User: How does this minibinder sit on its target, the gliding motility regulatory protein from Variovorax?

Target: MNATVSTPSAPSAPSANAPSFVDRPSSLSSDSPPSADPNRLRILVVEDDADAMATSLEALRAIGHWATGVRSAESAITRYMRGAFDLLMLDVGLPGLSGKDLAAKLMAIERIPVIFASGEPEPAQPPAGSVWLRKPYALEDLNRALTRACSGPVRDAA

Starting design: SSDEINEILWEGIQYYLENGEDMSEDEEKEYMKEIIEYLEENDDGNSPLAKELKEIYEKYVIERR

In silico complex, binder last:
């Protein structure tokens, strides 16, 4: 358990089939977000459409949050890490397992705020305790949805 | 420092989640192992996230089915 500095580094040198976690994070360093907001959320996006995923991640990062995503409900369930996220943003119309069914499965693992993203208007009977975010949305709508979903303790703003 | 550790850990988790579908099973296991080793060396291994990552790794290595 001694810390050793040098191990096989990040995949930057070779275009690697065996990426290294240590040293140089590949995606975060290319466009660092503004410095620390103590209210920064860690957000998991589940969205099967690559362009919609990129748009969502860019929007969340632009307002100061850490965001990442998986492109299927199966990947979300398989790779879910308890304690890694503060909020889930789930596309409702996922192929296979719906976003609602996915939310139920993940909330059985860990109680966590959920935003449902959809091109459709909020249903008359929305999932209990969830927030609906209709696509397309402005950053202000996204921010409002985040605030409503988290409806918890006041967080410092830097 | 804990801010630096949190950033590195998040970057590792982000990379894993965004690229895991393109990793082979062996690459996926090795990447998860590296994250866990980093946590053990830099964050006494007692956080809820550290414990969760160890459980996931055991599933990939020990509980194959």

Reply: The binder's first helix lies across the target's strand residues Trp66 to Val70 and nearby Phe85. Its second helix meets the target loop around Phe21, and its third covers target residues Met81 to Ala84. All structures and binding effects here are computed, not measured.

User: What happens with E18P/L53V?

Reply: Binder Glu18 forms a salt bridge with target Arg61 and a hydrogen bond to Thr68, while binder Leu53 rests on target Met81. Predicted binding is far weaker, and no reliable pose emerges. Proline removes the charge and may distort the helix, though the shorter valine could contribute.

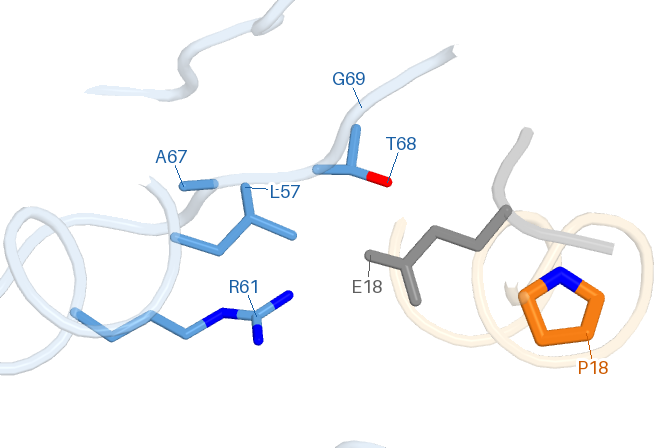
E18P overlaid on the earlier pose near target Arg61 and Thr68, with the old side chain gray, the new one orange and target residues blue. Here and below, any dashes link polar atoms that lie close in one sampled model; only those that persist from model to model count as bonds in the text.

User: And L49Y/L53M?

Reply: Binder Leu49 lies against target Gly83 and Ala84, and binder Leu53 against target Met81. The variant ranks worse. The pose shifts, bringing the tyrosine to target Arg42 and the methionine to Ala84. Possibly the ring is too bulky for its original spot.

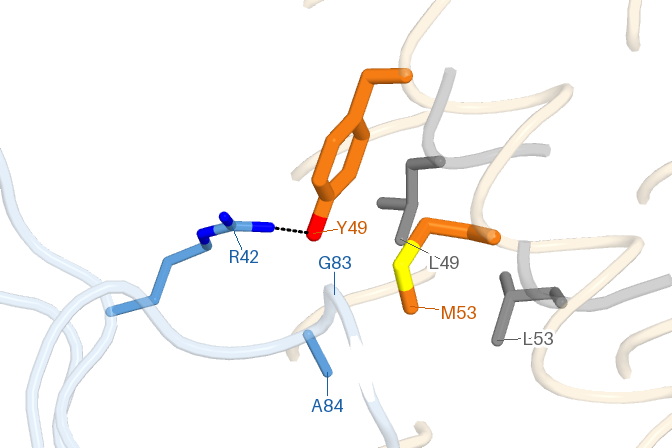
L49Y/L53M by target Arg42, Gly83 and Ala84, with the old binder overlaid on the new pose.

User: What about I13W/E41D?

Reply: Binder Ile13 touches target Met81; binder Glu41 has no lasting partner. Predicted affinity falls sharply. The tryptophan reaches target Met81, Ala84 and Phe85, but the binder moves and its Trp10 leaves target Ala67 and Thr68. Crowding is a plausible cause.

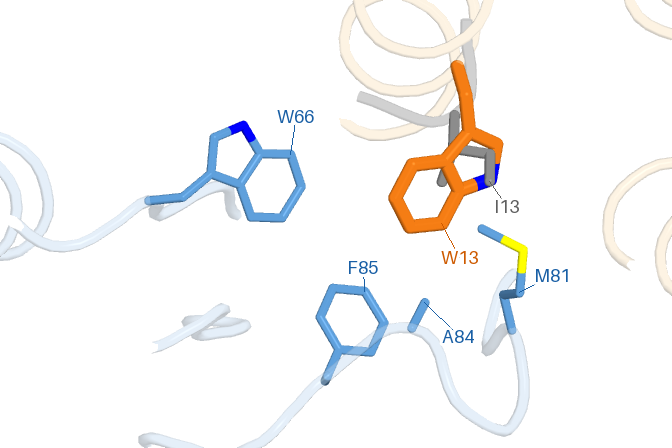
I13W beside target Trp66, Met81, Ala84 and Phe85.

User: How does W10L/E11A fare?

Reply: Binder Trp10 spans target Arg42, Trp66, Ala67, Thr68 and Phe85, while binder Glu11 grazes target Pro25. The variant is predicted to bind more weakly. It adopts a different pose, with both new residues against target Pro33 and the alanine also on Trp66 and Phe85. Shrinking both neighbours together may favor this rearrangement.

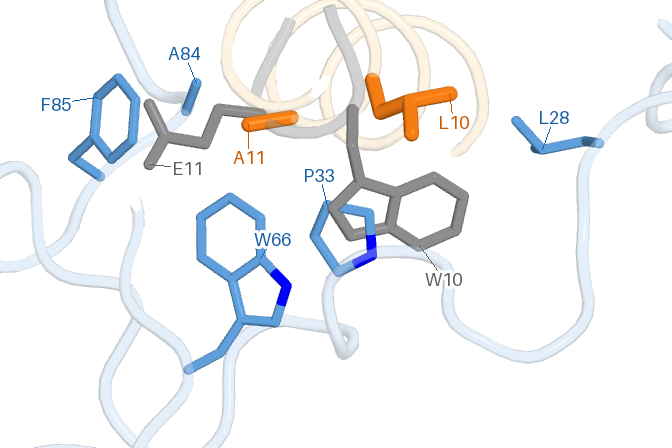
W10L/E11A near target Pro33, Trp66 and Phe85, with the old binder overlaid on the new pose.

User: What does N6R/E52S do?

Reply: Binder Asn6 rests on target Trp66. Binder Glu52 contacts target Met81 and Arg82, forming both a salt bridge and a backbone hydrogen bond with the latter. The pair is predicted to stabilize the complex, and this variant becomes the parent sequence. Serine keeps those contacts except the salt bridge, and arginine stays on target Trp66. Arginine can interact favorably with aromatic rings, but the contacts alone don't explain the gain.

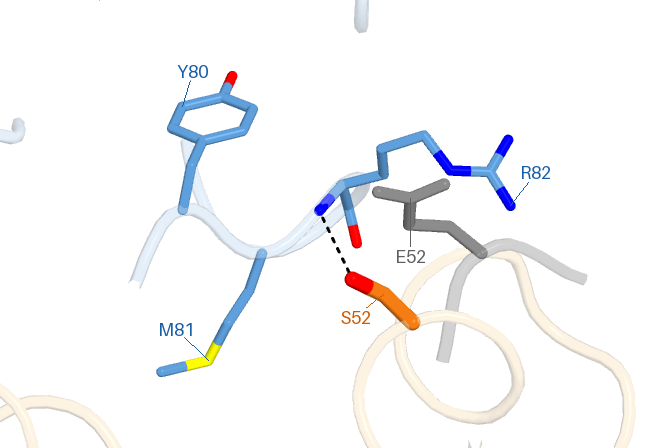
E52S beside target Tyr80, Met81 and Arg82.

User: And E11D/Q14H?

Reply: In this parent, binder Glu11 pairs with target Arg24 and hydrogen-bonds to Ser27; binder Gln14 touches target Thr68. The variant ranks far worse. Aspartate keeps the salt bridge, and histidine hydrogen-bonds to target Arg61, Thr68 and the Ala67 backbone. However, the pose shifts and binder Glu18 loses its bond to target Thr68, so the new bonds may come at the expense of the overall fit.

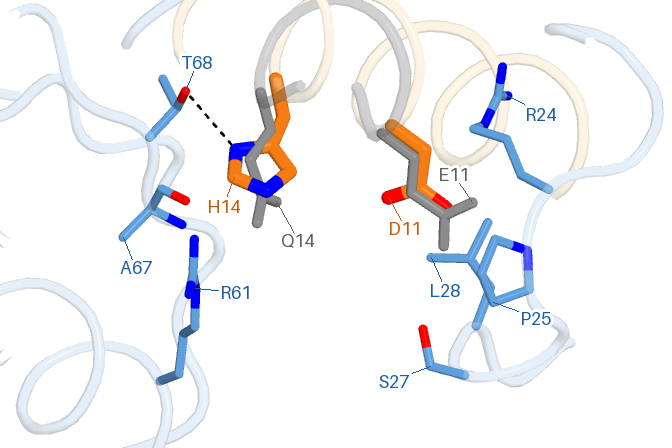
E11D/Q14H near target Arg24, Ser27, Arg61 and Thr68.

User: What about D44L/P48I?

Reply: Binder Asp44 sits in a loop without steady target contact, and binder Pro48 only brushes target Arg82 and Gly83. Predicted affinity rises, and both substitutions are carried forward. Isoleucine settles against those same target residues, while the leucine has no steady partner. Better packing or a more regular third helix could explain it, though neither substitution is isolated.

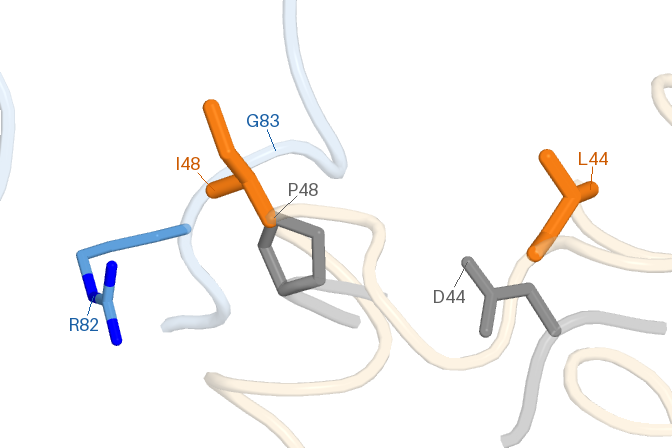
D44L/P48I with target Arg82 and Gly83.

User: How does L17Y/E18H/L53Y compare?

Reply: Binder Leu17 nestles among target Thr68, Val70, Arg79, Met81 and Phe85. Binder Glu18 holds target Arg61 and Thr68, and binder Leu53 touches target Met81. Predicted binding is much weaker. Binder Tyr17 adds target Leu44 and hydrogen bonds to the Arg79 and Met81 backbones, and binder Tyr53 stays on target Met81. The histidine finds no steady partner, making the lost glutamate a suspect.

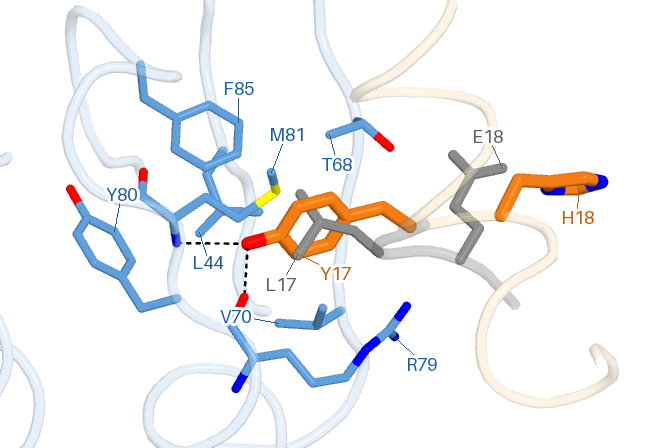
L17Y/E18H near target Leu44, Thr68, Arg79 and Met81.

User: And W10L/E21D?

Reply: Binder Trp10 covers the patch around target Trp66, and binder Glu21 skims target Ser75 and Arg79. Predicted affinity is about the same, so the parent stays. Leucine retains only target Arg42 and Trp66, while aspartate forms a salt bridge with Arg79. The gain may offset the loss.

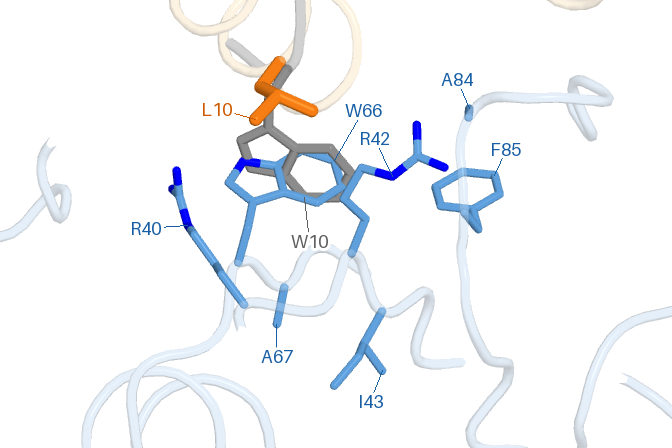
W10L by target Arg42, Trp66 and Phe85.

User: What happens with L17Y/E34L?

Reply: Binder Leu17 occupies the pocket by target Val70 and Phe85; binder Glu34 grazes target Phe21 and Val22. The variant ranks about level with the parent. Tyrosine again bonds to the target backbone, and the new leucine remains peripheral. The pocket seems to accept a ring, which points to the other substitutions in L17Y/E18H/L53Y as the likelier problem.

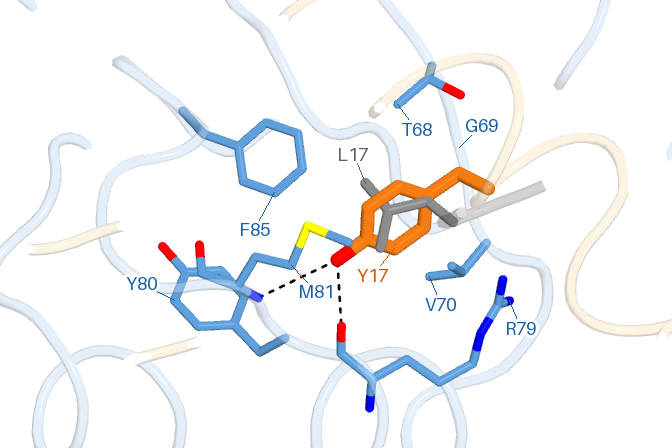
L17Y among target Val70, Arg79, Met81 and Phe85.

User: What about L17M/Y31I/I56L?

Reply: Binder Leu17 sits in that same pocket, binder Tyr31 brushes target Phe21, and binder Ile56 rests on target Met81. The variant is predicted to bind more tightly and becomes the parent sequence. Methionine keeps the pocket contacts and adds target Leu44, while the other new residues touch the target only lightly. A flexible nonpolar chain may fill the pocket better, but tyrosine also reaches target Leu44, and the credit cannot be divided among these substitutions.

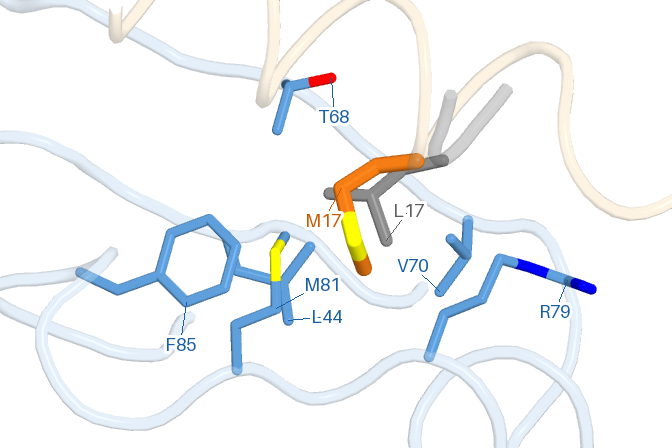
L17M among target Leu44, Val70, Met81 and Phe85.

User: And E28Q/K29A?

Reply: Binder Glu28 forms a salt bridge with target Arg79; binder Lys29 has no regular partner. Predicted binding is essentially unchanged. Glutamine only grazes the arginine and alanine makes no steady contact, while binder Glu11 regains a salt bridge to target Arg24. The lost bridge may be dispensable or compensated.

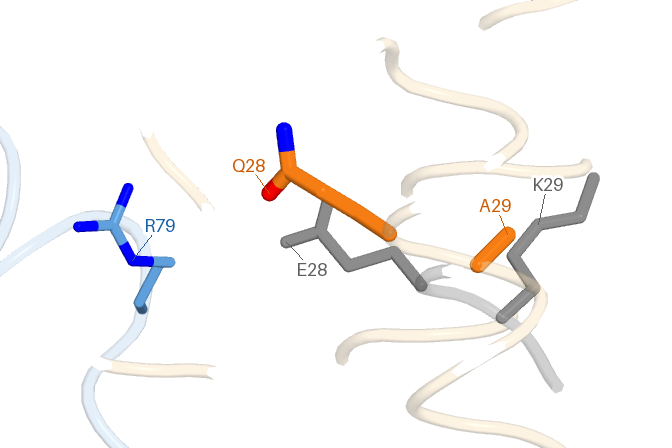
E28Q/K29A with target Arg79.

User: What does W10L/E21D do in this parent?

Reply: Binder Trp10 still spans target Arg42 to Phe85 across the strands, and binder Glu21 still skims target Ser75 and Arg79. The ranking hardly moves. Leucine keeps target Arg42 and Trp66, and aspartate now bonds to both Ser75 and Arg79, perhaps again compensating for lost packing.

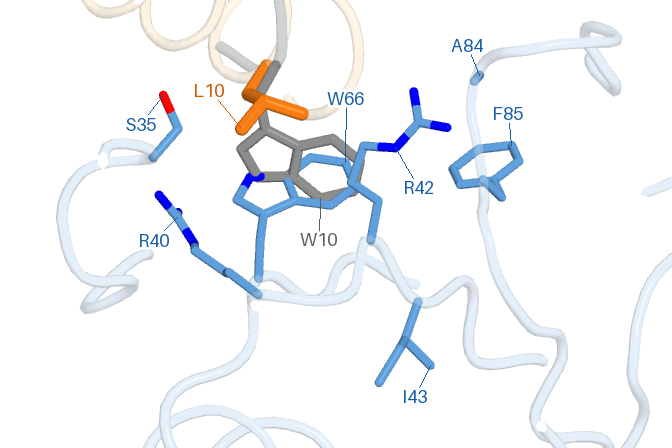
W10L near target Arg42, Trp66 and Ala84.

User: How about E18L/E21K/Y38N?

Reply: Binder Glu18 engages target Arg61 and Thr68, binder Glu21 lies near target Ser75 and Arg79, and binder Tyr38 has no steady contact. The set is predicted to destabilize the complex. The pose shifts, with leucine on target Gly69, lysine barely engaged and asparagine free. Removing acids and adding a positive charge near target arginines probably hurts.

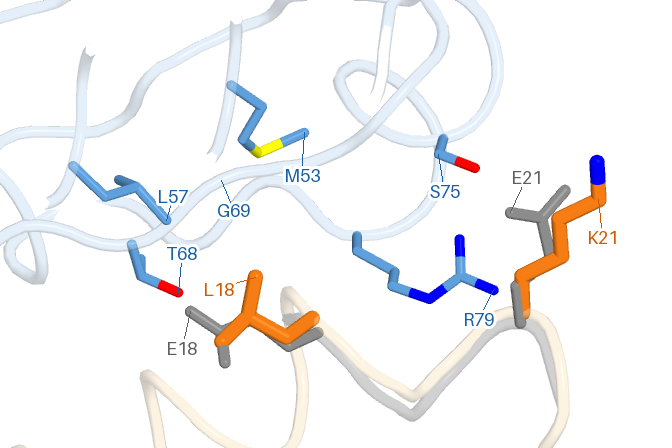
E18L/E21K near target Gly69, Ser75 and Arg79, with the old binder overlaid on the new pose.

User: And I13V/Q14M?

Reply: Binder Ile13 contacts target Met81, Ala84 and Phe85, and binder Gln14 contacts target Thr68. Predicted affinity holds steady. Both replacements keep those partners, suggesting that modest changes in shape are tolerated here.

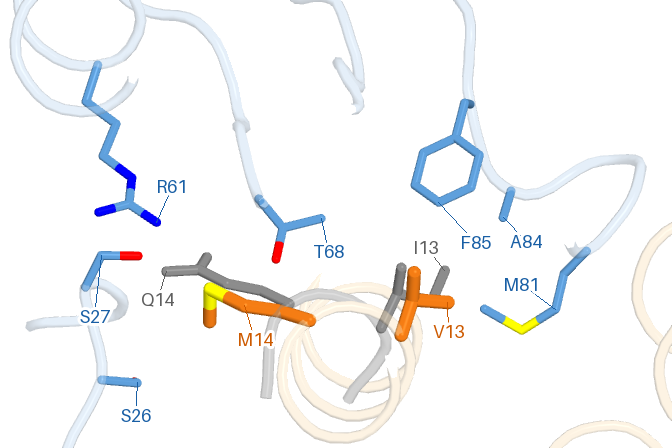
I13V/Q14M beside target Thr68, Met81, Ala84 and Phe85.

User: What about E11D/E34D?

Reply: Binder Glu11 now just brushes target Phe21 and Val22, while binder Glu34 lies against target Ser20 and Phe21. The variant ranks much like the parent. Binder Asp11 stays marginal, and binder Asp34 hydrogen-bonds to target Ser20 while still touching Phe21. This hints that histidine drove the drop with E11D/Q14H, although the parent differs.

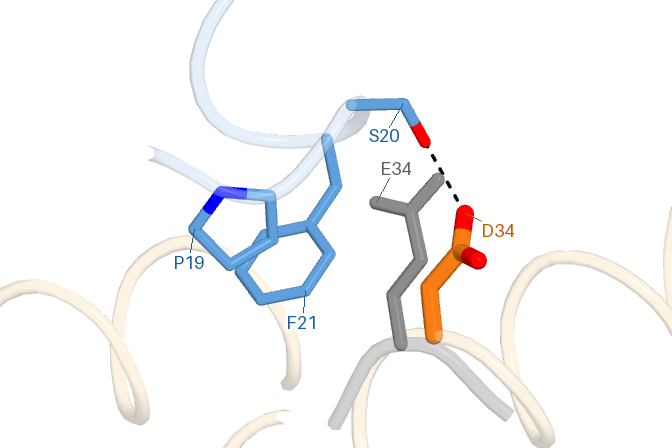
E34D beside target Pro19, Ser20 and Phe21.

User: And W10L/E21D/M32L?

Reply: Binder Trp10 covers the target Trp66 patch, binder Glu21 grazes target Ser75 and Arg79, and binder Met32 has no steady partner. Predicted binding stays about the same. Although the pose shifts, binder Leu10 and Asp21 make the same contacts as before, and binder Leu32 adds none, so the same trade seems to apply.

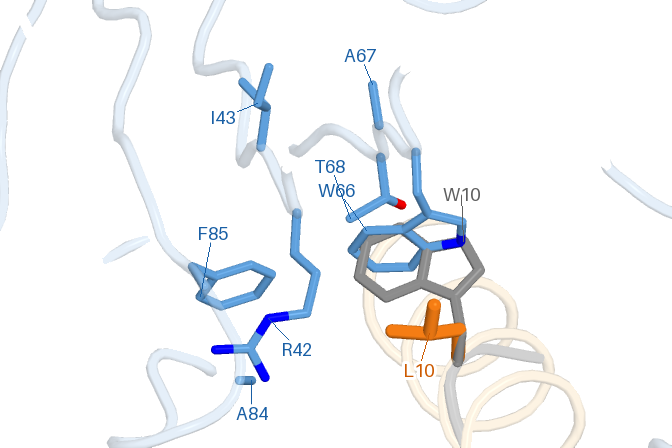
W10L near target Arg42, Trp66, Thr68 and Phe85.

User: Which design comes out best?

Reply: The one carrying N6R/L17M/Y31I/D44L/P48I/E52S/I56L. It ranks far better than the start and has a confidently predicted interface.

Final design: SSDEIREILWEGIQYYMENGEDMSEDEEKEIMKEIIEYLEENDLGNSILAKSLKELYEKYVIERR

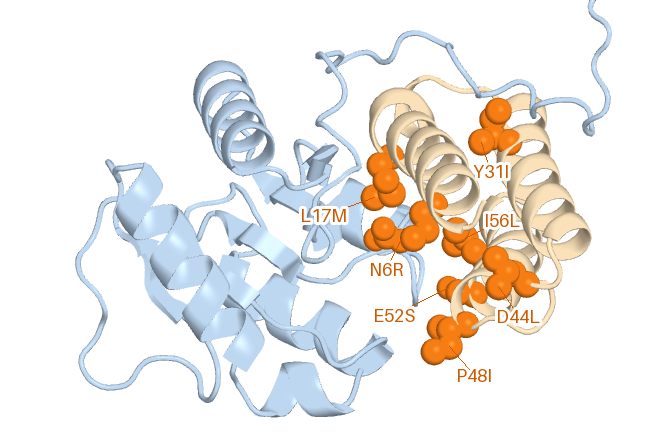
The final complex, with the target pale blue, the binder pale orange and side chains that differ from the start as orange spheres.

User: So what does this target want from a binder?

Reply: The predictions favor a first helix with nonpolar residues against the target's strands and Phe85. Binder position 17 fills the pocket by target Leu44, Val70 and Met81, with methionine in the best design. Position 13 suits isoleucine or valine. Tryptophan at position 10 covers the target Trp66 patch, though leucine does as well when paired with binder Asp21. Binder Glu18 is worth keeping opposite target Arg61 and Thr68: every variant replacing it ranks worse, although always with other substitutions.

On the third helix, the predictions favor aliphatic residues at binder positions 48, 49 and 53 against target Met81 to Ala84, with serine at 52 bonding to the target Arg82 backbone. Binder Ile8 and Ile35 supply nonpolar cover for target Phe21. Judging from combined substitutions, avoid proline or loss of the acid at binder position 18, lysine at 21, histidine at 14, and bulky rings at 13, 49 or 53.